The starting design is a 79-residue helical minibinder set against an HxlR family transcriptional regulator from Bacteroidota. Its first helix lies along a target surface rich in arginines and aromatic residues, while its third and fourth helices meet a helix near the target's C-terminus.

Target sequence: MAERKTNSSNYQNQSFLENKCPLNELLYSMSRRWTTDILFCIEEGKNRFSAIREELTYITDHILSDRLKVLEKSGLISRLQFPGMPPKVTYSLTDNGVELCRLLEQLCEFSSIIYEDKTVTALTA

Starting binder: VSRAEFERLAREAFHAMDRFDESGSERDRREFERAARRFLRAARESRDPEYLEAVLKAVRRSGPREIDIMQRLVEEVFS

Predicted starting complex, target first:
Amino acid sequence: MAERKTNSSNYQNQSFLENKCPLNELLYSMSRRWTTDILFCIEEGKNRFSAIREELTYITDHILSDRLKVLEKSGLISRLQFPGMPPKVTYSLTDNGVELCRLLEQLCEFSSIIYEDKTVTALTA
Amino acid sequence: VSRAEFERLAREAFHAMDRFDESGSERDRREFERAARRFLRAARESRDPEYLEAVLKAVRRSGPREIDIMQRLVEEVFS
């Protein structure tokens, strides 16, 4: 049996115990409210803070700012500042962000197969 | 209920949902459920298509912590 100080095995165990595995970290991040909506807004061309806020009715500035920072740190979006007066700031999907949106669309399709949306029926009753 | 009152109730429900999503606490869960019920009842009373669309958006934008609760509350209020 490997000792606690043996190289990659022990180090991997400590990292798993102290942090999250990469899949669980991604799933947790994507499950935070607004996160996927923000990604799809940017994909659709709503790429300024104010445009995203307008599309996502009732999101607070604090939440939107926080989600954008997390997405940027995760390498899923880039924040681009263009010179001008005032400076224009936009967000765009990175290559990873584009691929993630593609995967999320597949998950949306799959989820509609295994979950039935009963909300419309209740609202029309 | 007036449009101004509905907008206030909707904002309160979405903000309570955000707090619950961030914290996962039982206190925030209860506050979310209370705010959501008020919001849903106001939409039911009005039968205004715009208010009902706001309910659909709330359900569609619910995260994993609140989606089952939201669906249960919609069924409770609109059944």

On binder helix 1, Glu7, Ala10, Arg11, Phe14 and His15 gather around target Tyr58. Further along, binder Met17, Asp18 and Asp21 meet target Arg33, and binder Glu22 forms salt bridges with target Arg32 and Arg67. Binder Val55, Leu56, Val59 and Phe78 cover the patch formed by target Thr119, Val120 and Leu123. All the structures here are predicted, and every outcome comes from comparing computed interfaces, with nothing measured. Each mutant is judged against the baseline, meaning the best design up to that point.

E66K ranks lower than the starting design. Glu66, on binder helix 4, only grazes target Arg33, and with lysine there the complex has no reliable predicted pose. Putting a positive charge near that arginine is a plausible cause, though there are no new contacts to check this against.

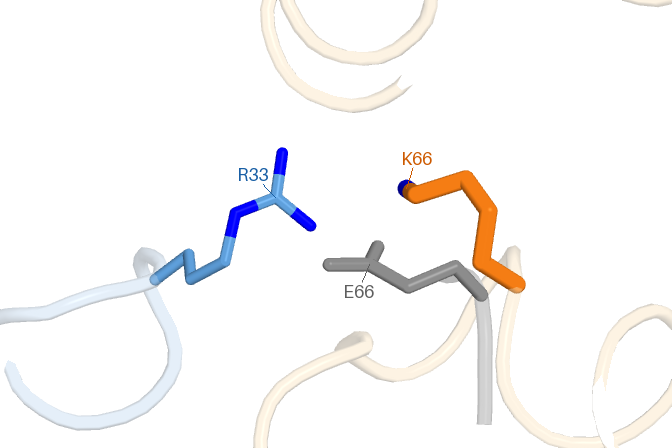
E66K beside target Arg33, with the old side chain in gray, the new one in orange and the target in blue. Here and below, any dashes link polar atoms that lie close in one sampled model; the description keeps to bonds found in a majority of the models.

Q71A leaves the ranking about where it was. Binder Gln71, also on helix 4, makes marginal contact with target Thr119, and alanine does the same. The amide seems to contribute little in this setting, and the baseline keeps its glutamine.

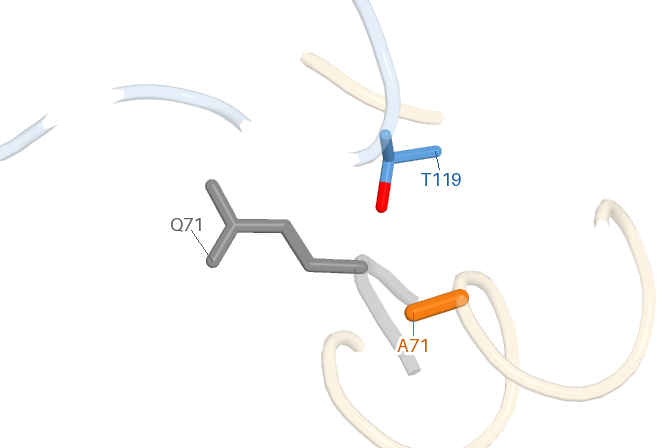
Q71A shown with target Thr119.

With D18E, the design ranks lower. Asp18 on binder helix 1 forms a salt bridge with target Arg33 and a hydrogen bond to target Trp34, whereas the glutamate mutant cannot be placed on the target with confidence. Since the charge is unchanged, the likely problem is geometry: an extra methylene may carry the carboxylate past the spot where it can serve both partners.

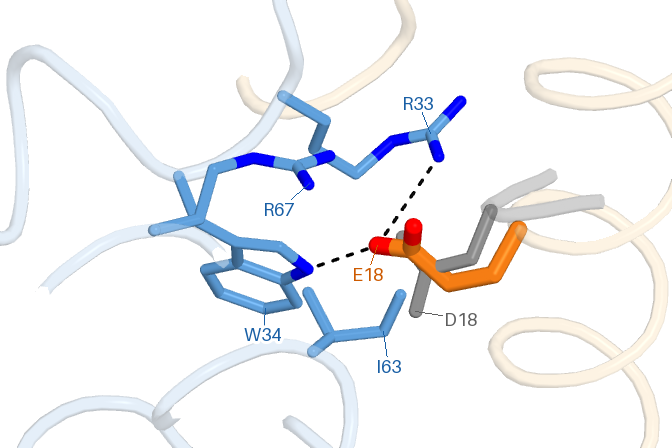
D18E among target Arg33, Trp34, Ile63 and Arg67.

E66V ranks level with the baseline and is not kept. Valine gives up the faint contact with target Arg33, while binder Asp18 picks up packing against target Ile63. Read alongside E66K, this suggests that the acid at position 66 is dispensable at this stage, and that lysine's trouble comes from the positive charge it adds.

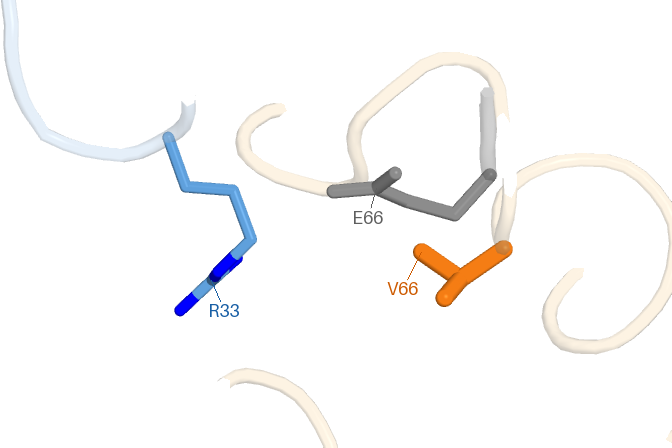
E66V shown with target Arg33.

A10L makes no real difference to the ranking, so alanine stays. Either side chain at this helix 1 position rests against target Tyr58. There appears to be room for leucine, but its larger hydrophobic surface finds no new partner.

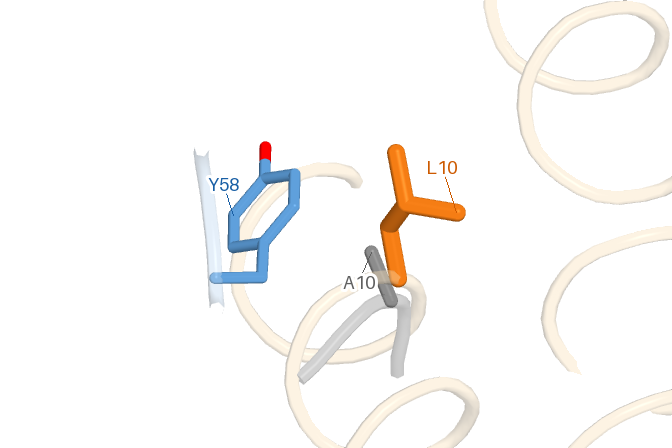
A10L next to target Tyr58.

V59A ranks higher and becomes the baseline. Position 59 on binder helix 3 lies against target Thr119 both before and after, and binder Asp18 gains contact with target Ile63. A smaller side chain might let the helix settle more comfortably, but the contacts do not establish why it helps. The same Ile63 contact appears with E66V and brings no benefit there.

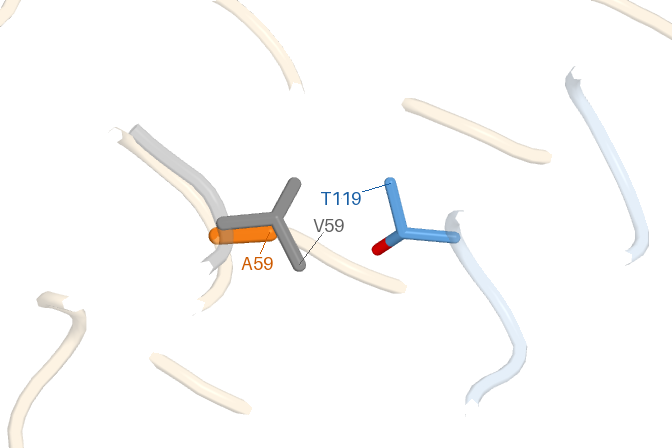
V59A next to target Thr119.

F14N, added on top of V59A, ranks far higher and is carried forward. Phe14 on binder helix 1 packs against target Trp34 and Tyr58. Asparagine gives up Trp34, keeps Tyr58, and hydrogen bonds to target Arg33, with a backbone hydrogen bond as well. An aromatic ring among aromatics looks like a natural fit, yet this site apparently gains more from a polar group that can engage the neighbouring arginine.

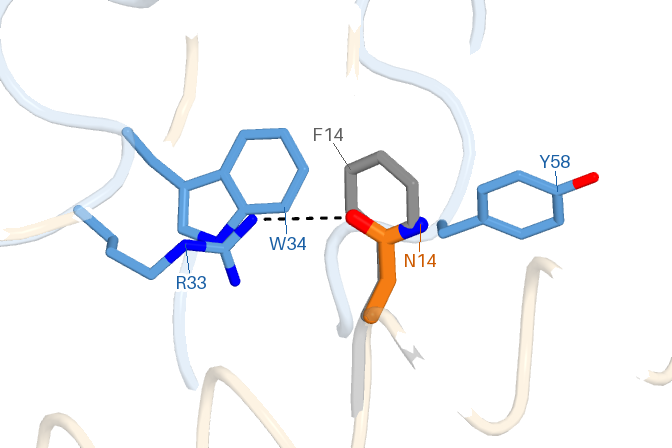
F14N with target Arg33, Trp34 and Tyr58.

The P64A mutant ranks about the same as this new baseline. Pro64, in the binder loop between helices 3 and 4, rests on target Ser31. Alanine, which has the backbone NH that proline lacks, makes a main-chain hydrogen bond with the Ser31 backbone, and binder Asp21 gains a salt bridge to target Arg67. These polar contacts may simply offset the loss of proline's packing and rigidity. Proline stays.

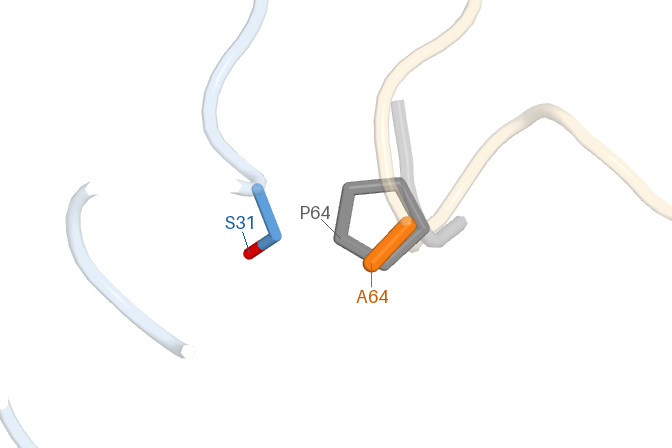
P64A beside target Ser31.

V74L brings no appreciable change in rank and is set aside. Leucine on binder helix 4 sits against target Thr119 just as valine does, and binder Gln71 gains contact with target Lys118. The site seems to accept a larger aliphatic residue without rewarding it.

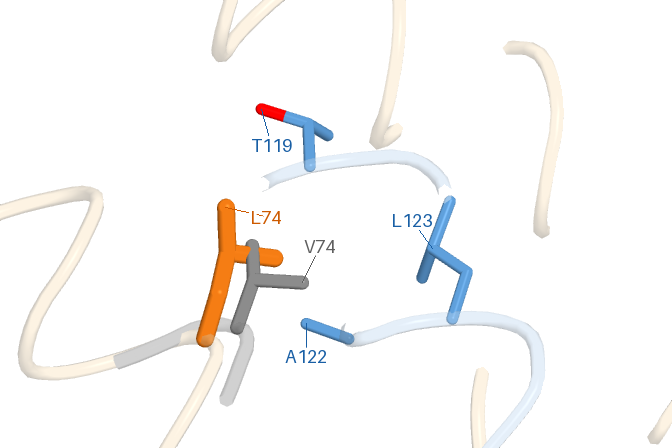
V74L with target Thr119, Ala122 and Leu123.

For D68G, the ranking holds steady, and Asp68 is retained. Neither residue at this helix 4 position has a consistent contact with the target. Elsewhere, binder Asp21 stops packing against target Arg33 and binder Phe78 leaves target Ala122, which suggests that those particular contacts carry little weight.

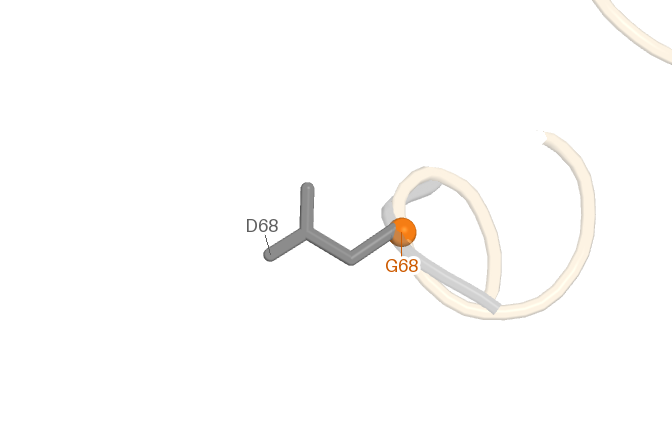
D68G on the binder, with no target residue near enough to draw.

The double substitution N14E/A59V ranks on a par with the baseline and is not adopted. Glu14 replaces asparagine's hydrogen bonds to target Arg33 with a salt bridge and still lies against target Tyr58. Val59 keeps the contact with target Thr119, while binder Val74 loses Thr119 and binder Phe78 loses target Ala122. The result fits the idea that position 14 suits a polar partner for Arg33, although opposing effects of the two substitutions could be cancelling.

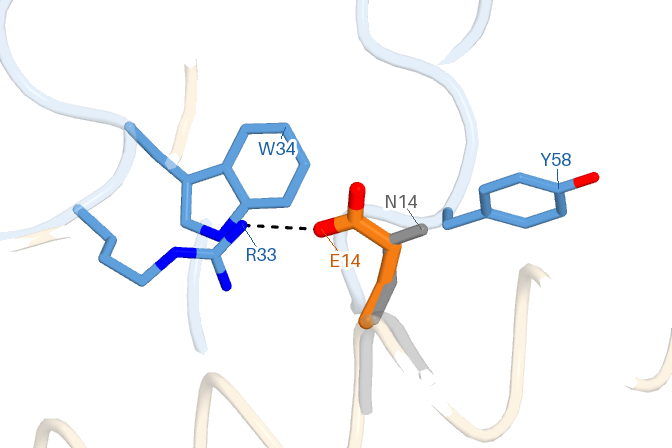
N14E with target Arg33, Trp34 and Tyr58.

F32M/S62A ranks higher, and both substitutions join the baseline. Position 32 on binder helix 2 has no lasting target contact as either phenylalanine or methionine. In the binder loop, Ser62 brushes target Arg33, and Ala62 brushes target Ser31 as well. The more telling changes are indirect: binder Asp21 gains a salt bridge to target Arg67, binder Glu66 gains one to target Arg33, and binder Arg61 trades its backbone hydrogen bond to Arg33 for packing. A small rearrangement may be bringing the binder's acids closer to the target's arginines, but neither substitution can be credited alone.

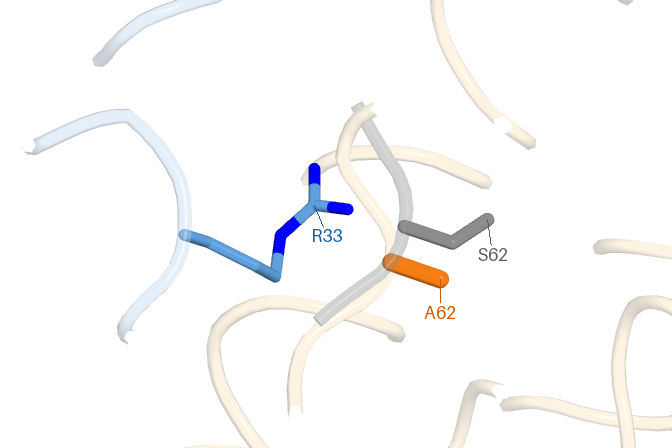
S62A near target Arg33.

M17N/V74A ranks far lower and is dropped. Asn17 on binder helix 1 still touches target Arg33, and Ala74 on helix 4 still touches target Thr119, but binder Arg61 no longer packs against Arg33. Both substitutions remove hydrophobic bulk, so the surviving contacts may be thinner or the bundle less well supported. Which of the two does the damage is unresolved.

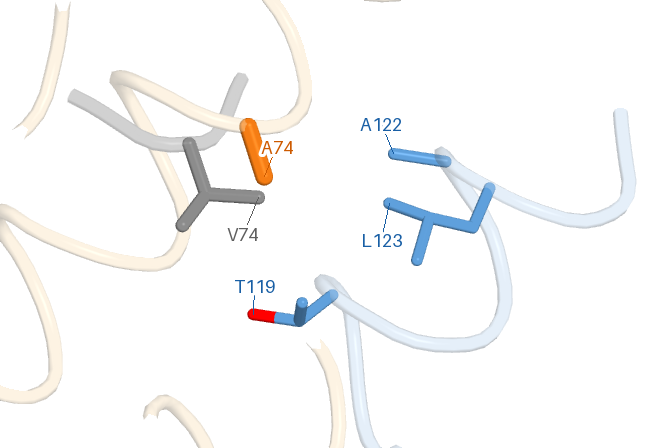
V74A with target Thr119, Ala122 and Leu123.

L56V/A59V comes out roughly even with the baseline, which stays as it is. Binder Leu56 on helix 3 spans target Thr119, Val120 and Leu123, whereas the shorter valine reaches only Val120. Position 59 remains against Thr119, and its added bulk might partly compensate. Binder Arg61 again loses its packing with target Arg33, so that loss alone is unlikely to explain the steep fall of M17N/V74A.

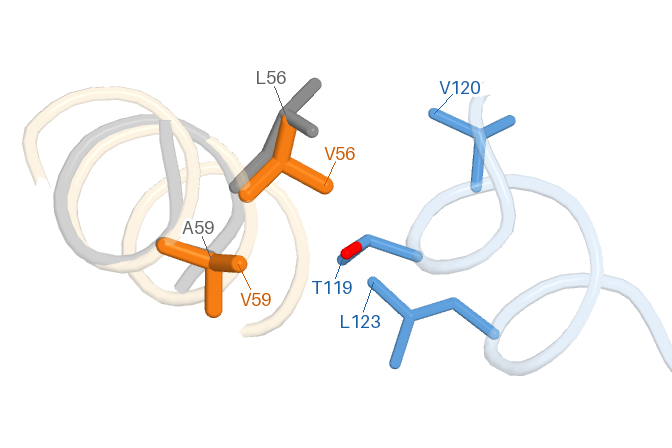
L56V/A59V with target Thr119, Val120 and Leu123.

R61K ranks lower, so arginine is kept. Arg61 on binder helix 3 lies against target Arg33 and Trp34 and forms a salt bridge with target Asp37. Lysine preserves the salt bridge and the Trp34 contact, but meets Arg33 through a backbone hydrogen bond in place of packing. Charge alone seems insufficient here, perhaps because the flat guanidinium group offers a packing surface that lysine's amine cannot match.

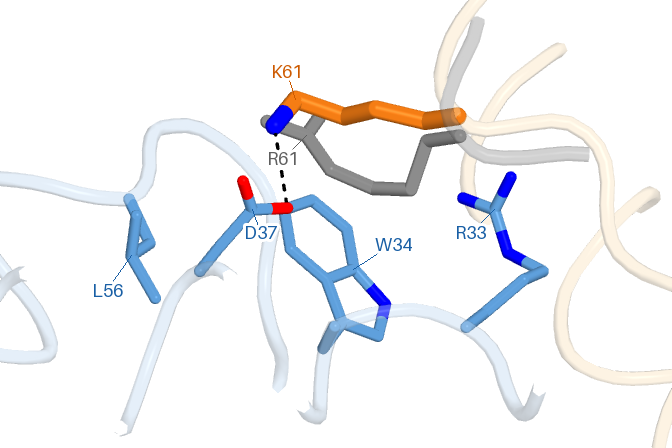
R61K among target Arg33, Trp34, Asp37 and Leu56.

With F20Y/A59V, the ranking is essentially unchanged, and neither substitution is kept. Position 20 on binder helix 1 makes no persistent target contact with or without the hydroxyl. Val59 touches target Thr119 as alanine does, while binder Val74 loses that contact. Valine has now returned to position 59 in several pairs without a net penalty, so alanine's earlier advantage may depend on the surrounding sequence.

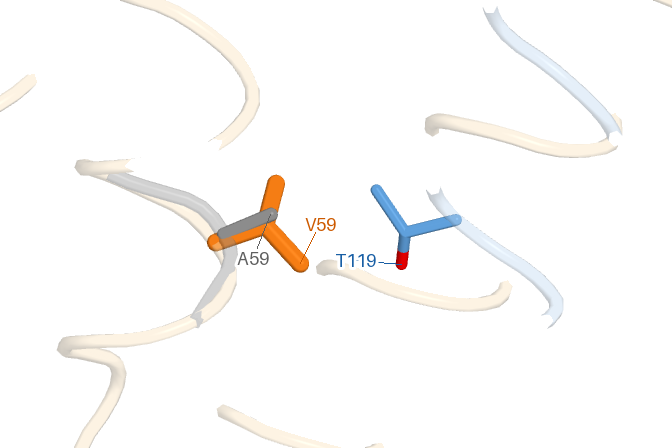
A59V beside target Thr119.

The best design overall is F14N/F32M/V59A/S62A, which ranks far higher than the start and has a confidently predicted interface.

Final binder: VSRAEFERLAREANHAMDRFDESGSERDRREMERAARRFLRAARESRDPEYLEAVLKAARRAGPREIDIMQRLVEEVFS

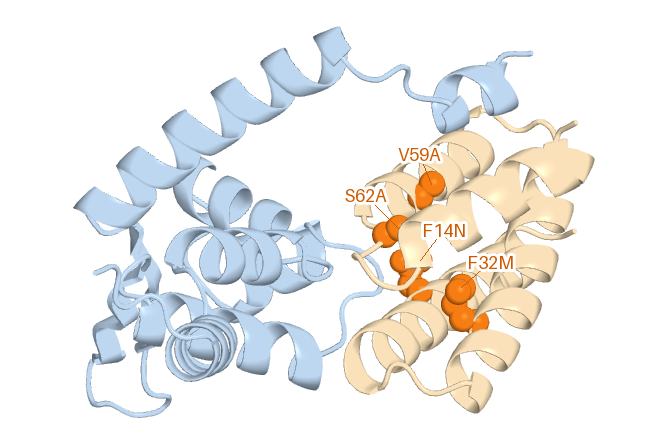
The whole final complex, with the target in pale blue, the binder in pale orange and the side chains that differ from the start as orange spheres.

What the predictions favor against this target is, above all, a binder organised around target Arg33 and its neighbours Trp34 and Tyr58. Binder position 14 does best with a polar side chain that engages Arg33 while staying against Tyr58: asparagine gives the largest gain, and glutamate may also serve. Position 18 favors the short reach of aspartate, and position 61 favors arginine, which combines packing with a salt bridge to target Asp37. In the best design, binder Asp21 and Glu22 pair with target Arg32 and Arg67, and binder Glu66 pairs with Arg33. The F32M/S62A pair appears to help this charged network indirectly.

Against target Thr119, Val120 and Leu123, the modelled interface uses nonpolar side chains at binder positions 55, 56, 59, 74 and 78, with some latitude in size at 56, 59 and 74. The changes to avoid are lysine at 66, the seemingly conservative D18E and R61K, and stripping hydrophobic bulk from Met17 and Val74 together. Enlarging positions 10 or 74 to leucine brings no predicted gain, so the better prospect appears to lie in placing polar and acidic groups precisely against the target's arginines.